User: What surface of the target does this binder cover? The target is a PqqD family protein from Microbacterium, or possibly one domain of it, and the binder is a nanobody.

Target: MSIGVAPSVGVEIADDAVYAAALPDGPIIVLRDSAQLIWQEAVGRERDQAIAAIAGLTGEAEGAISGPFHAFVDELVALGLLRED

Starting binder: QVQLVESGGGLVQAGGSLRLSCAASGRTSSINAMGWFRQAPGKEREFVAAIRWSDGSTYYADSVKGRFTISRDNAKNTVYLQMNSLKPEDTAVYYCAAEVIIPSGRYPIPIEYWGQGTQVTVSS

A model of the two together, with the target as the first chain:
Amino acid sequence: MSIGVAPSVGVEIADDAVYAAALPDGPIIVLRDSAQLIWQEAVGRERDQAIAAIAGLTGEAEGAISGPFHAFVDELVALGLLRED
Amino acid sequence: QVQLVESGGGLVQAGGSLRLSCAASGRTSSINAMGWFRQAPGKEREFVAAIRWSDGSTYYADSVKGRFTISRDNAKNTVYLQMNSLKPEDTAVYYCAAEVIIPSGRYPIPIEYWGQGTQVTVSS
């Protein structure tokens, strides 16, 4: 299952942040630093593939990344900003 | 799933006072900090005040230091901004924001949640 942006979500990717909101009335969240990296590597990938990509970029072990990655994706799915197909 | 609801805005005369509240609901156990920002028409959004959740440390913009006080209710996930000696230049939409950090040892993941804003208007 691949991670994607949920329907009716506005996304703007700036140099230093990702801005996302569920339209029309959802709150705005702002993703910087590690959160921005995780969003950008996650969208379009399966969870395991995204974890491997992030590990490659950061030099960290996948085992150190997987827990936080899953928590992040689960939170954004619960907010209606991401979904998995 | 953190939702922020601001209240307490309104119209007040210069020299007066207002108290803003921001109630956080949902998965609030991971809140690291809460605070206030403001945006006047035609200006950039600017920091006003913040409180760190773990130890209650407070931080203020120079423009409000001595006039505004941020506090929290220890039993609730609510922050307050007491605004005294208000000036017309304090007129703005005030936004509550919360920082949630997903802990992971070396890779904390910050997520910023923002409220819808509450209008404060200070008349001369």
């Amino acid at each position: 299952m691949s991670i994607g942006v949920a329907p009716s979500v506005g996304v703007e990717i700036a140099d230093d942040a990702v801005y996302a909101a569920a339209l029309p009335d959802g709150p705005i969240i702002v993703l910087r630093d590690s959160a921005q990296l995780i969003w950008q590597e996650a969208v379009g990938r399966e969870r395991d593939q995204a974890i491997a990509a992030i590990a490659g970029l950061t030099g960290e072990a996948e085992g150190a990344i997987s827990g936080p990655f899953h928590a992040f994706v689960d939170e954004l799915v619960a907010l209606g900003l991401l979904r998995e197909d | 799933q953190v939702q922020l609801v601001e209240s307490g805005g309104g119209l007040v005369q210069a020299g007066g006072s207002l108290r803003l509240s921001c109630a956080a609901s949902g998965r609030t156990s991971s809140i690291n900090a809460m605070g206030w920002f403001r945006q006047a028409p035609g200006k950039e959004r600017e920091f006003v005040a913040a409180i760190r959740w773990s130890d209650g440390s407070t931080y203020y913009a120079d423009s409000v230091k001595g006039r505004f006080t941020i506090s929290r209710d220890n039993a609730k996930n609510t922050v307050y901004l007491q605004m005294n000696s208000l000036k017309p230049e304090d007129t703005a939409v005030y936004y509550c924001a919360a920082e949630v950090i997903i802990p992971s040892g070396r890779y904390p993941i910050p997520i910023e949640y923002w409220g819808q804003g509450t209008q404060v208007t200070v008349s001369s």

Model: It covers a strand around the target's V30 and neighboring helices bearing A35, F72 and E75, mostly through its CDR3 loop. Numbering is sequential along each chain, without antibody conventions. All structures and outcomes here are computed predictions, not measurements.

User: The first candidate has I to W at position 102 and P to H at position 110. I102 packs against the target's A71 and F72, while P110 grazes R32, S34 and A35. Weaker binding or stronger?

Model: Weaker, the predictions say, with no reliable pose. Either larger ring might crowd the helices, but their effects cannot be separated.

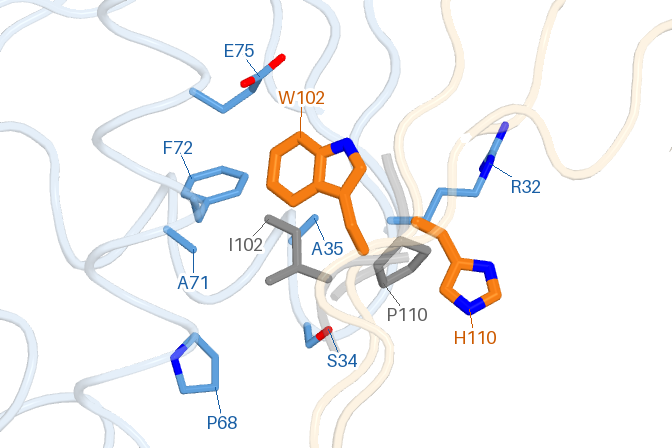
Positions 102 (I to W) and 110 (P to H) near target A35, A71 and F72, with old side chains gray, new ones orange and target residues blue. Only one of the repeated predictions is pictured each time, with dashes for its possible hydrogen bonds; the text counts only contacts that most of the models share.

User: P108's backbone hydrogen-bonds to the target's S34. Is the binder worse after P to D at position 108?

Model: Yes, it is predicted to bind worse, and its placement is uncertain. Proline's rigidity may help shape the loop.

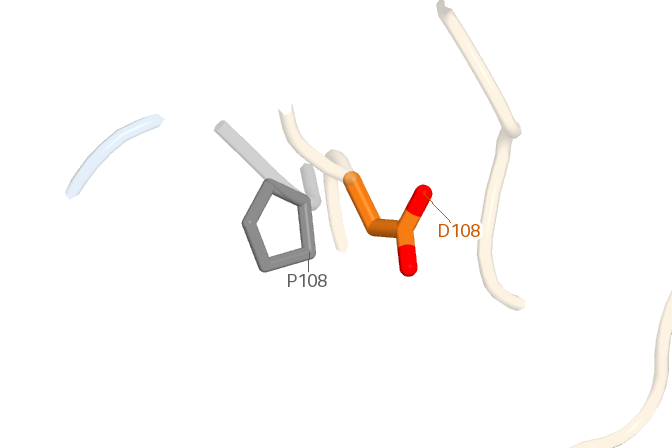
P to D at position 108, overlaid on the earlier pose.

User: E112 pairs backbones with the target's V30, packs against it and forms a salt bridge with R32. How does E to F at position 112 compare?

Model: Its predicted affinity falls short, and no dependable pose emerges. Phenylalanine cannot form the salt bridge, which may be why.

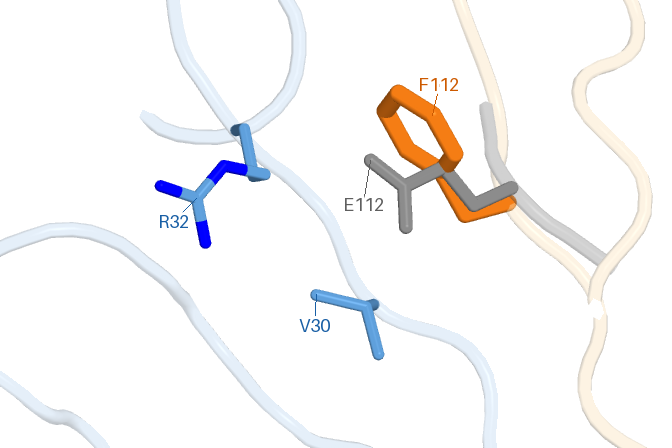
E to F at position 112, beside target V30 and R32.

User: Y113 lies against the target's I29 and L79 and hydrogen-bonds to E75. Does Y to L at position 113 do anything?

Model: Yes, it strengthens predicted binding, and this becomes the working design. L113 packs on the target's P27 and I29. The binder's V2, R27 and I102 gain contacts with L79, A78 and E75 respectively, while R106 and Y107 let go of E60, and I109 of I38. The smaller side chain probably lets its neighbors settle closer to the helix.

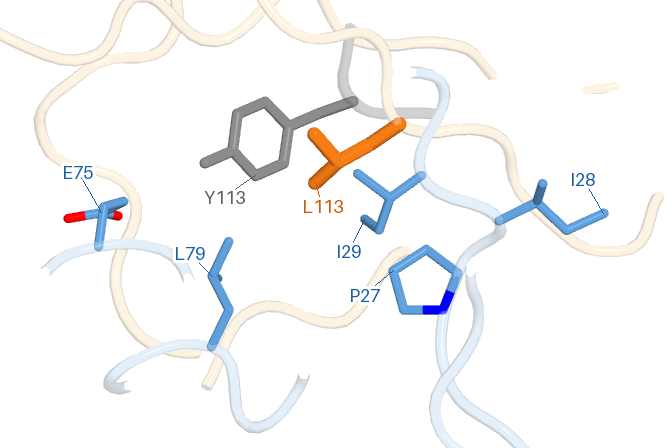
Y to L at position 113, among target P27, I29, E75 and L79.

User: S104 rests on the target's P68. S to T at position 104 would impair recognition: true?

Model: Not true; predicted recognition stays steady. Threonine keeps that contact, though the binder's I109 loses its own with P68. The extra methyl seems tolerated, but serine stays.

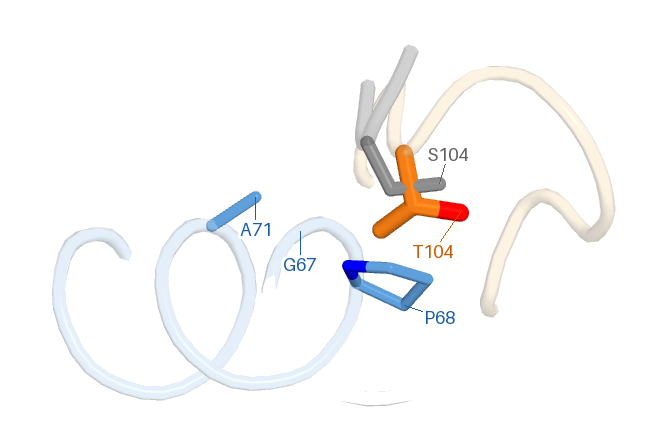
S to T at position 104, near target P68 and A71.

User: Take P to M at position 110 with E to D at position 112. P110 brushes the target's A35, and E112 holds V30 and R32. Should this bind worse?

Model: Yes, worse than the working design in the model. M110 still only brushes A35. D112 keeps the backbone pairing but loses the packing and salt bridge. Aspartate may be too short, although methionine could share the blame.

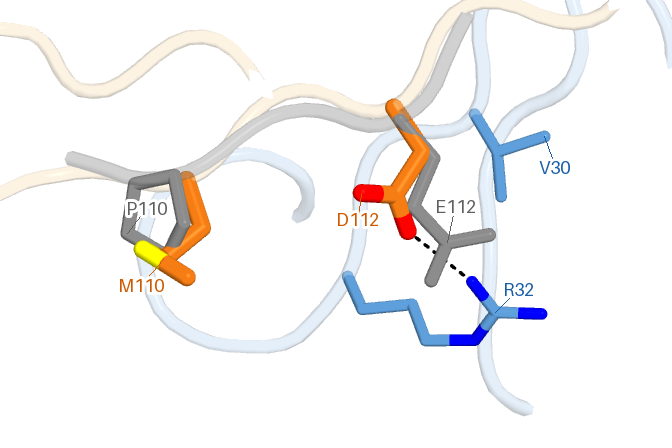
P to M at position 110 and E to D at position 112, with target V30 and R32.

User: Next come I to L at position 102 and R to L at position 106. I102 touches the target's A71, F72 and E75; R106 has no stable partner now. Weaker or stronger?

Model: Much weaker, by prediction, with no convincing pose. Isoleucine's branching may suit the helix, or arginine's charge may matter; neither mutation is isolated.

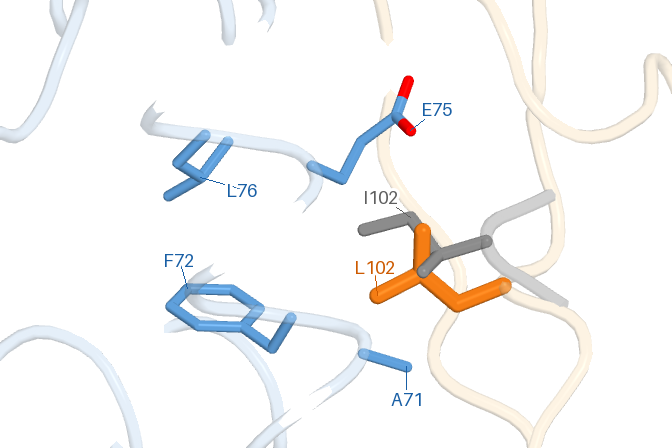
I to L at position 102, facing target A71, F72 and E75.

User: I111 packs against the target's L31. Is the binder worse after I to V at position 111?

Model: Yes, far worse in the predictions, and it has no trustworthy placement. Valine is just one carbon smaller, which suggests this hydrophobic spot needs filling completely.

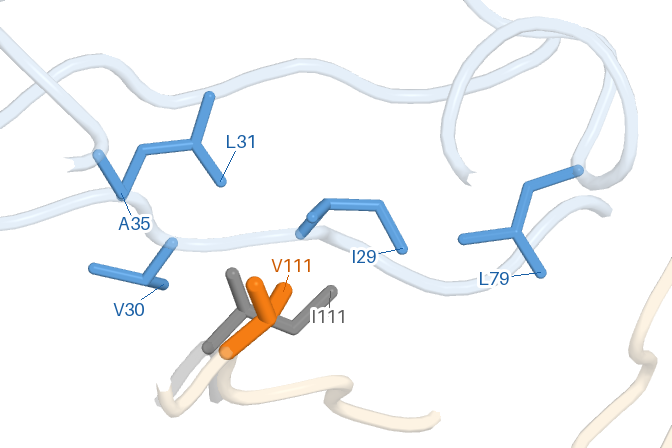
I to V at position 111, near target I29, L31 and A35.

User: How does R to Y at position 106 with L to F at position 113 compare? R106 lacks a steady contact, and L113 sits on the target's P27 and I29.

Model: It falls far short in predicted affinity, without a reliable pose. A ring at 113 could undo the closer fit, but the mutation at 106 may contribute too.

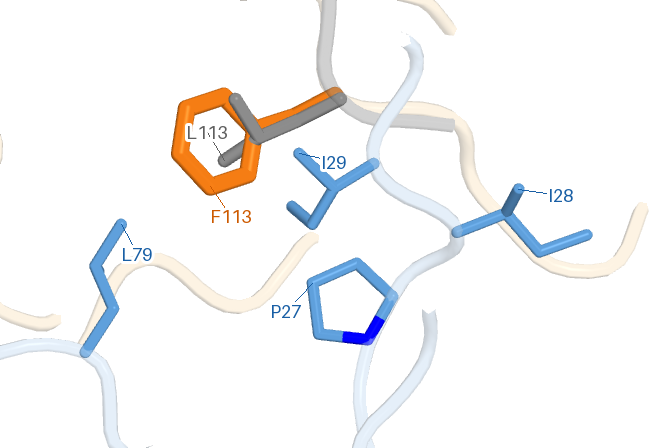
L to F at position 113, near target P27, I29 and L79.

User: Does S to D at position 104, where serine meets the target's P68, affect binding?

Model: Yes, it weakens modelled binding. D104 makes no lasting contact, though the binder's I111 gains one with F72. Serine and threonine both sit against the target's proline, so a charge probably suits that nonpolar ring poorly.

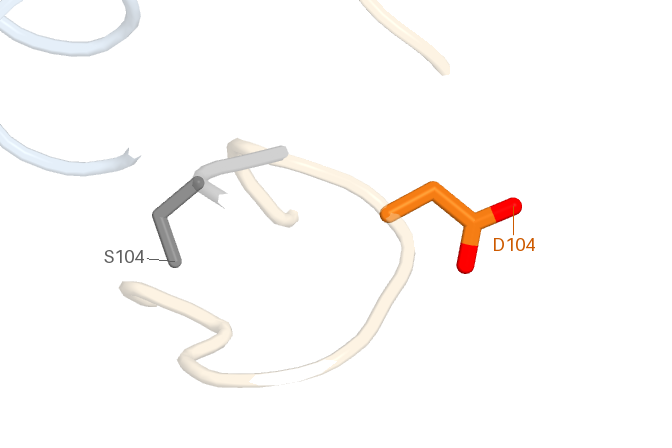
S to D at position 104, with the old binder overlaid on the new pose.

User: The binder's N32, in CDR1, has no steady contact with the target. N to D at position 32 would impair recognition: true?

Model: Not true; predicted recognition improves greatly, making this the working design. D32 has no steady contact either, but the binder's V100 now packs on E75, R106 regains its salt bridge with E60, and I109 returns to I38. The effect looks indirect, perhaps through the positioning of CDR3, and the contacts do not reveal its cause.

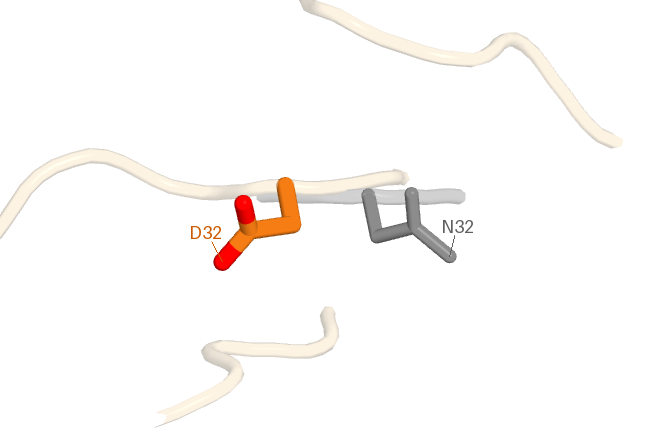
N to D at position 32, with no target residue close enough to draw.

User: Should L to W at position 113, replacing the leucine on the target's P27 and I29, bind worse?

Model: Yes, it is expected to bind far worse, with no dependable pose. Tryptophan is probably too bulky here, consistent with leucine's advantage over tyrosine.

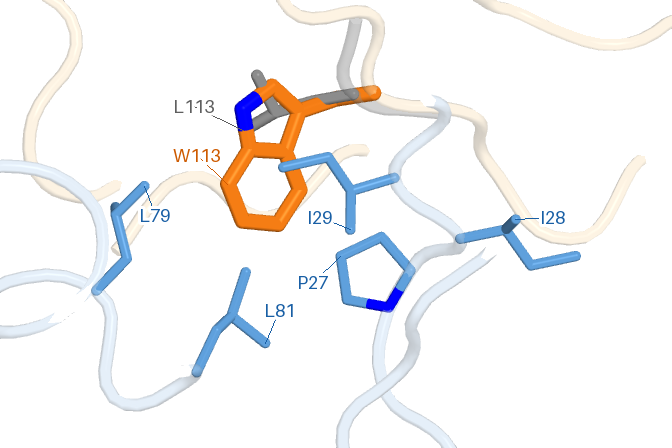
L to W at position 113, among target P27, I29, L79 and L81.

User: Consider Y to D at position 107 with P to I at position 110. Y107 has no stable partner, and P110 skims the target's V30 and A35. Weaker or stronger?

Model: Stronger, the model says, and both mutations join the working design. D107 grazes the target's S34, I110 lightly touches V30, L31 and A35, and the binder's I102 gains P68. Such faint contacts explain little; the loop may sit better, but neither mutation can be credited alone.

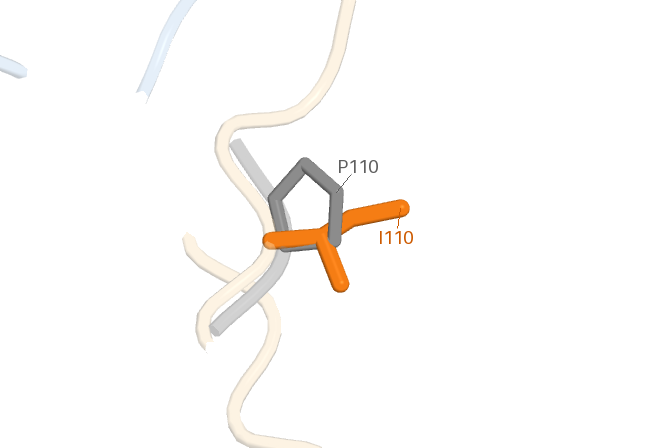
P to I at position 110, with no target residue close enough to draw.

User: I109 packs on the target's A35, I38, P68 and F72, and I111 on L31, F72, E75 and L76. Is the binder worse after I to K at position 109 and I to T at position 111?

Model: Yes, far worse by prediction, and no credible pose remains. Together they likely put a charge and a hydroxyl into a largely hydrophobic groove, though their shares are unknown.

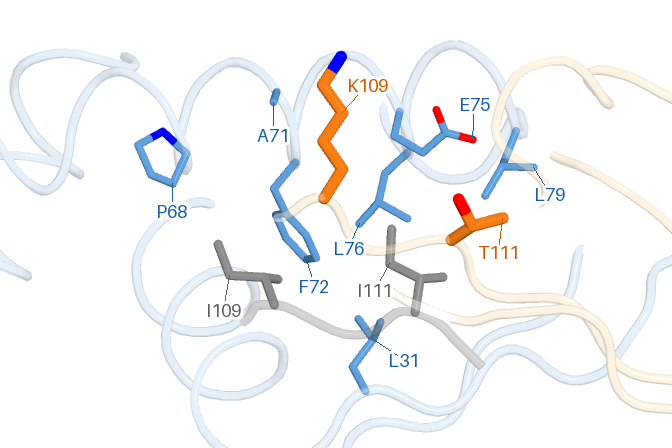
I to K at position 109 and I to T at position 111, overlaid on the earlier pose near target L31, P68 and F72.

User: How does D to N at position 107 with L to F at position 113 compare? D107 grazes the target's S34, and L113 covers P27 and I29.

Model: Its predicted affinity falls short. N107 still grazes S34, while F113 trades P27 for L79. The binder's V2 and L4 also lose P27, although E112 gains packing on R32. The ring may push the framework away, but the lost charge at 107 could also count.

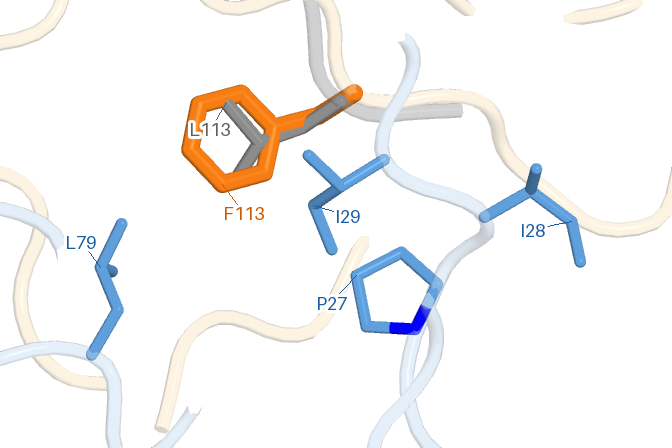
L to F at position 113, beside target P27, I29 and L79.

User: Does E to W at position 112, where glutamate engages the target's V30 and R32, change anything?

Model: Yes, it sharply weakens predicted binding. W112 keeps its hold on V30 but has no salt bridge. The binder's W114 gains I28, while V2 and L4 lose P27, and I102 loses P68. Lost charge and added bulk probably both hurt.

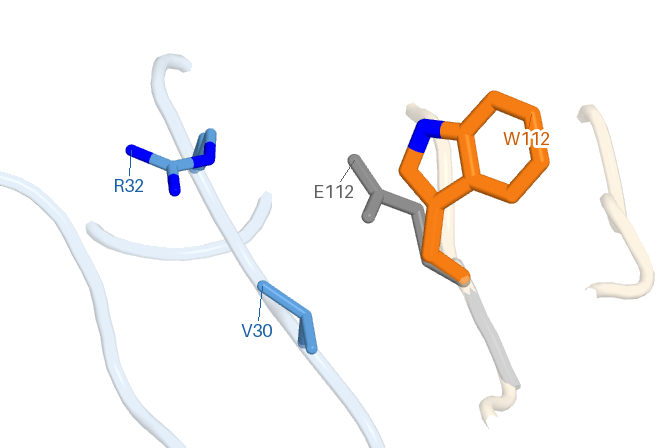
E to W at position 112, beside target V30 and R32.

User: E to R at position 112, replacing that same partner of V30 and R32, would impair recognition: true?

Model: True, predicted recognition suffers. R112 retains only the backbone pairing with V30 and brings a positive charge near the target's R32. Every replacement tried here suggests that glutamate's charge and reach work together.

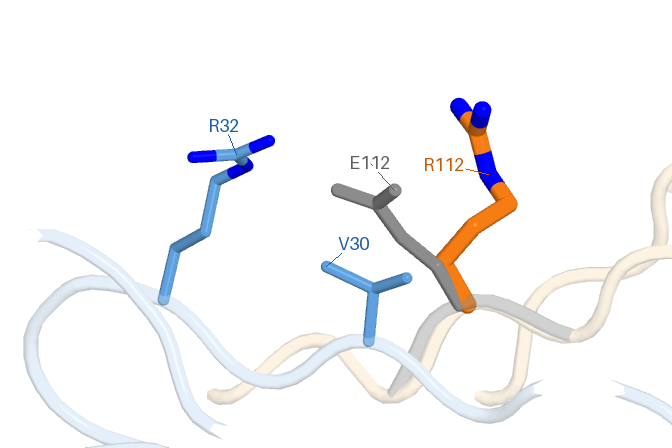
E to R at position 112, next to target V30 and R32.

User: Which design comes out best, and what does this target want?

Model: The best carries N to D at position 32, Y to D at position 107, P to I at position 110 and Y to L at position 113. It has a confidently modelled interface and is predicted to bind far better than the start.

Final binder: QVQLVESGGGLVQAGGSLRLSCAASGRTSSIDAMGWFRQAPGKEREFVAAIRWSDGSTYYADSVKGRFTISRDNAKNTVYLQMNSLKPEDTAVYYCAAEVIIPSGRDPIIIELWGQGTQVTVSS

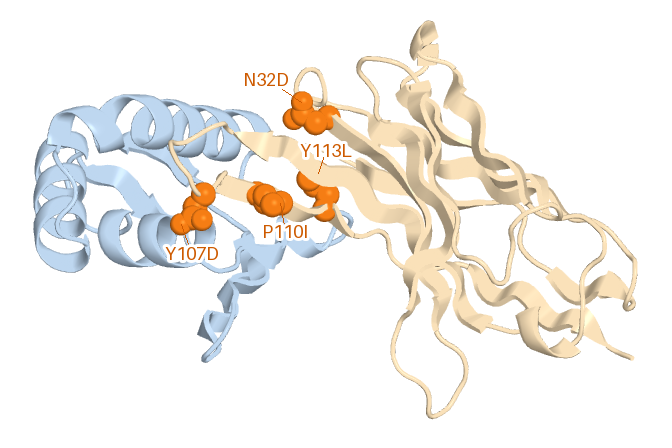
The final complex, with the target pale blue, the binder pale orange and changed side chains as orange spheres.

The predictions favor isoleucines at binder positions 102, 109 and 111, packed around the target's F72, with the clearest evidence at 111. They favor glutamate at 112 to reach the target's R32, with the backbones of E112 and W114 pairing along its strand at V30 and I28. Leucine suits 113, against the target's P27 and I29.

Supporting positions do best with proline at 108, serine or threonine at 104, aspartate at 32, and D107 together with I110. The predictions discourage aromatic rings at 112 and 113, reversing the charge at 112, aspartate at 104 or 108, and shrinking I111 or making the hydrophobic core polar.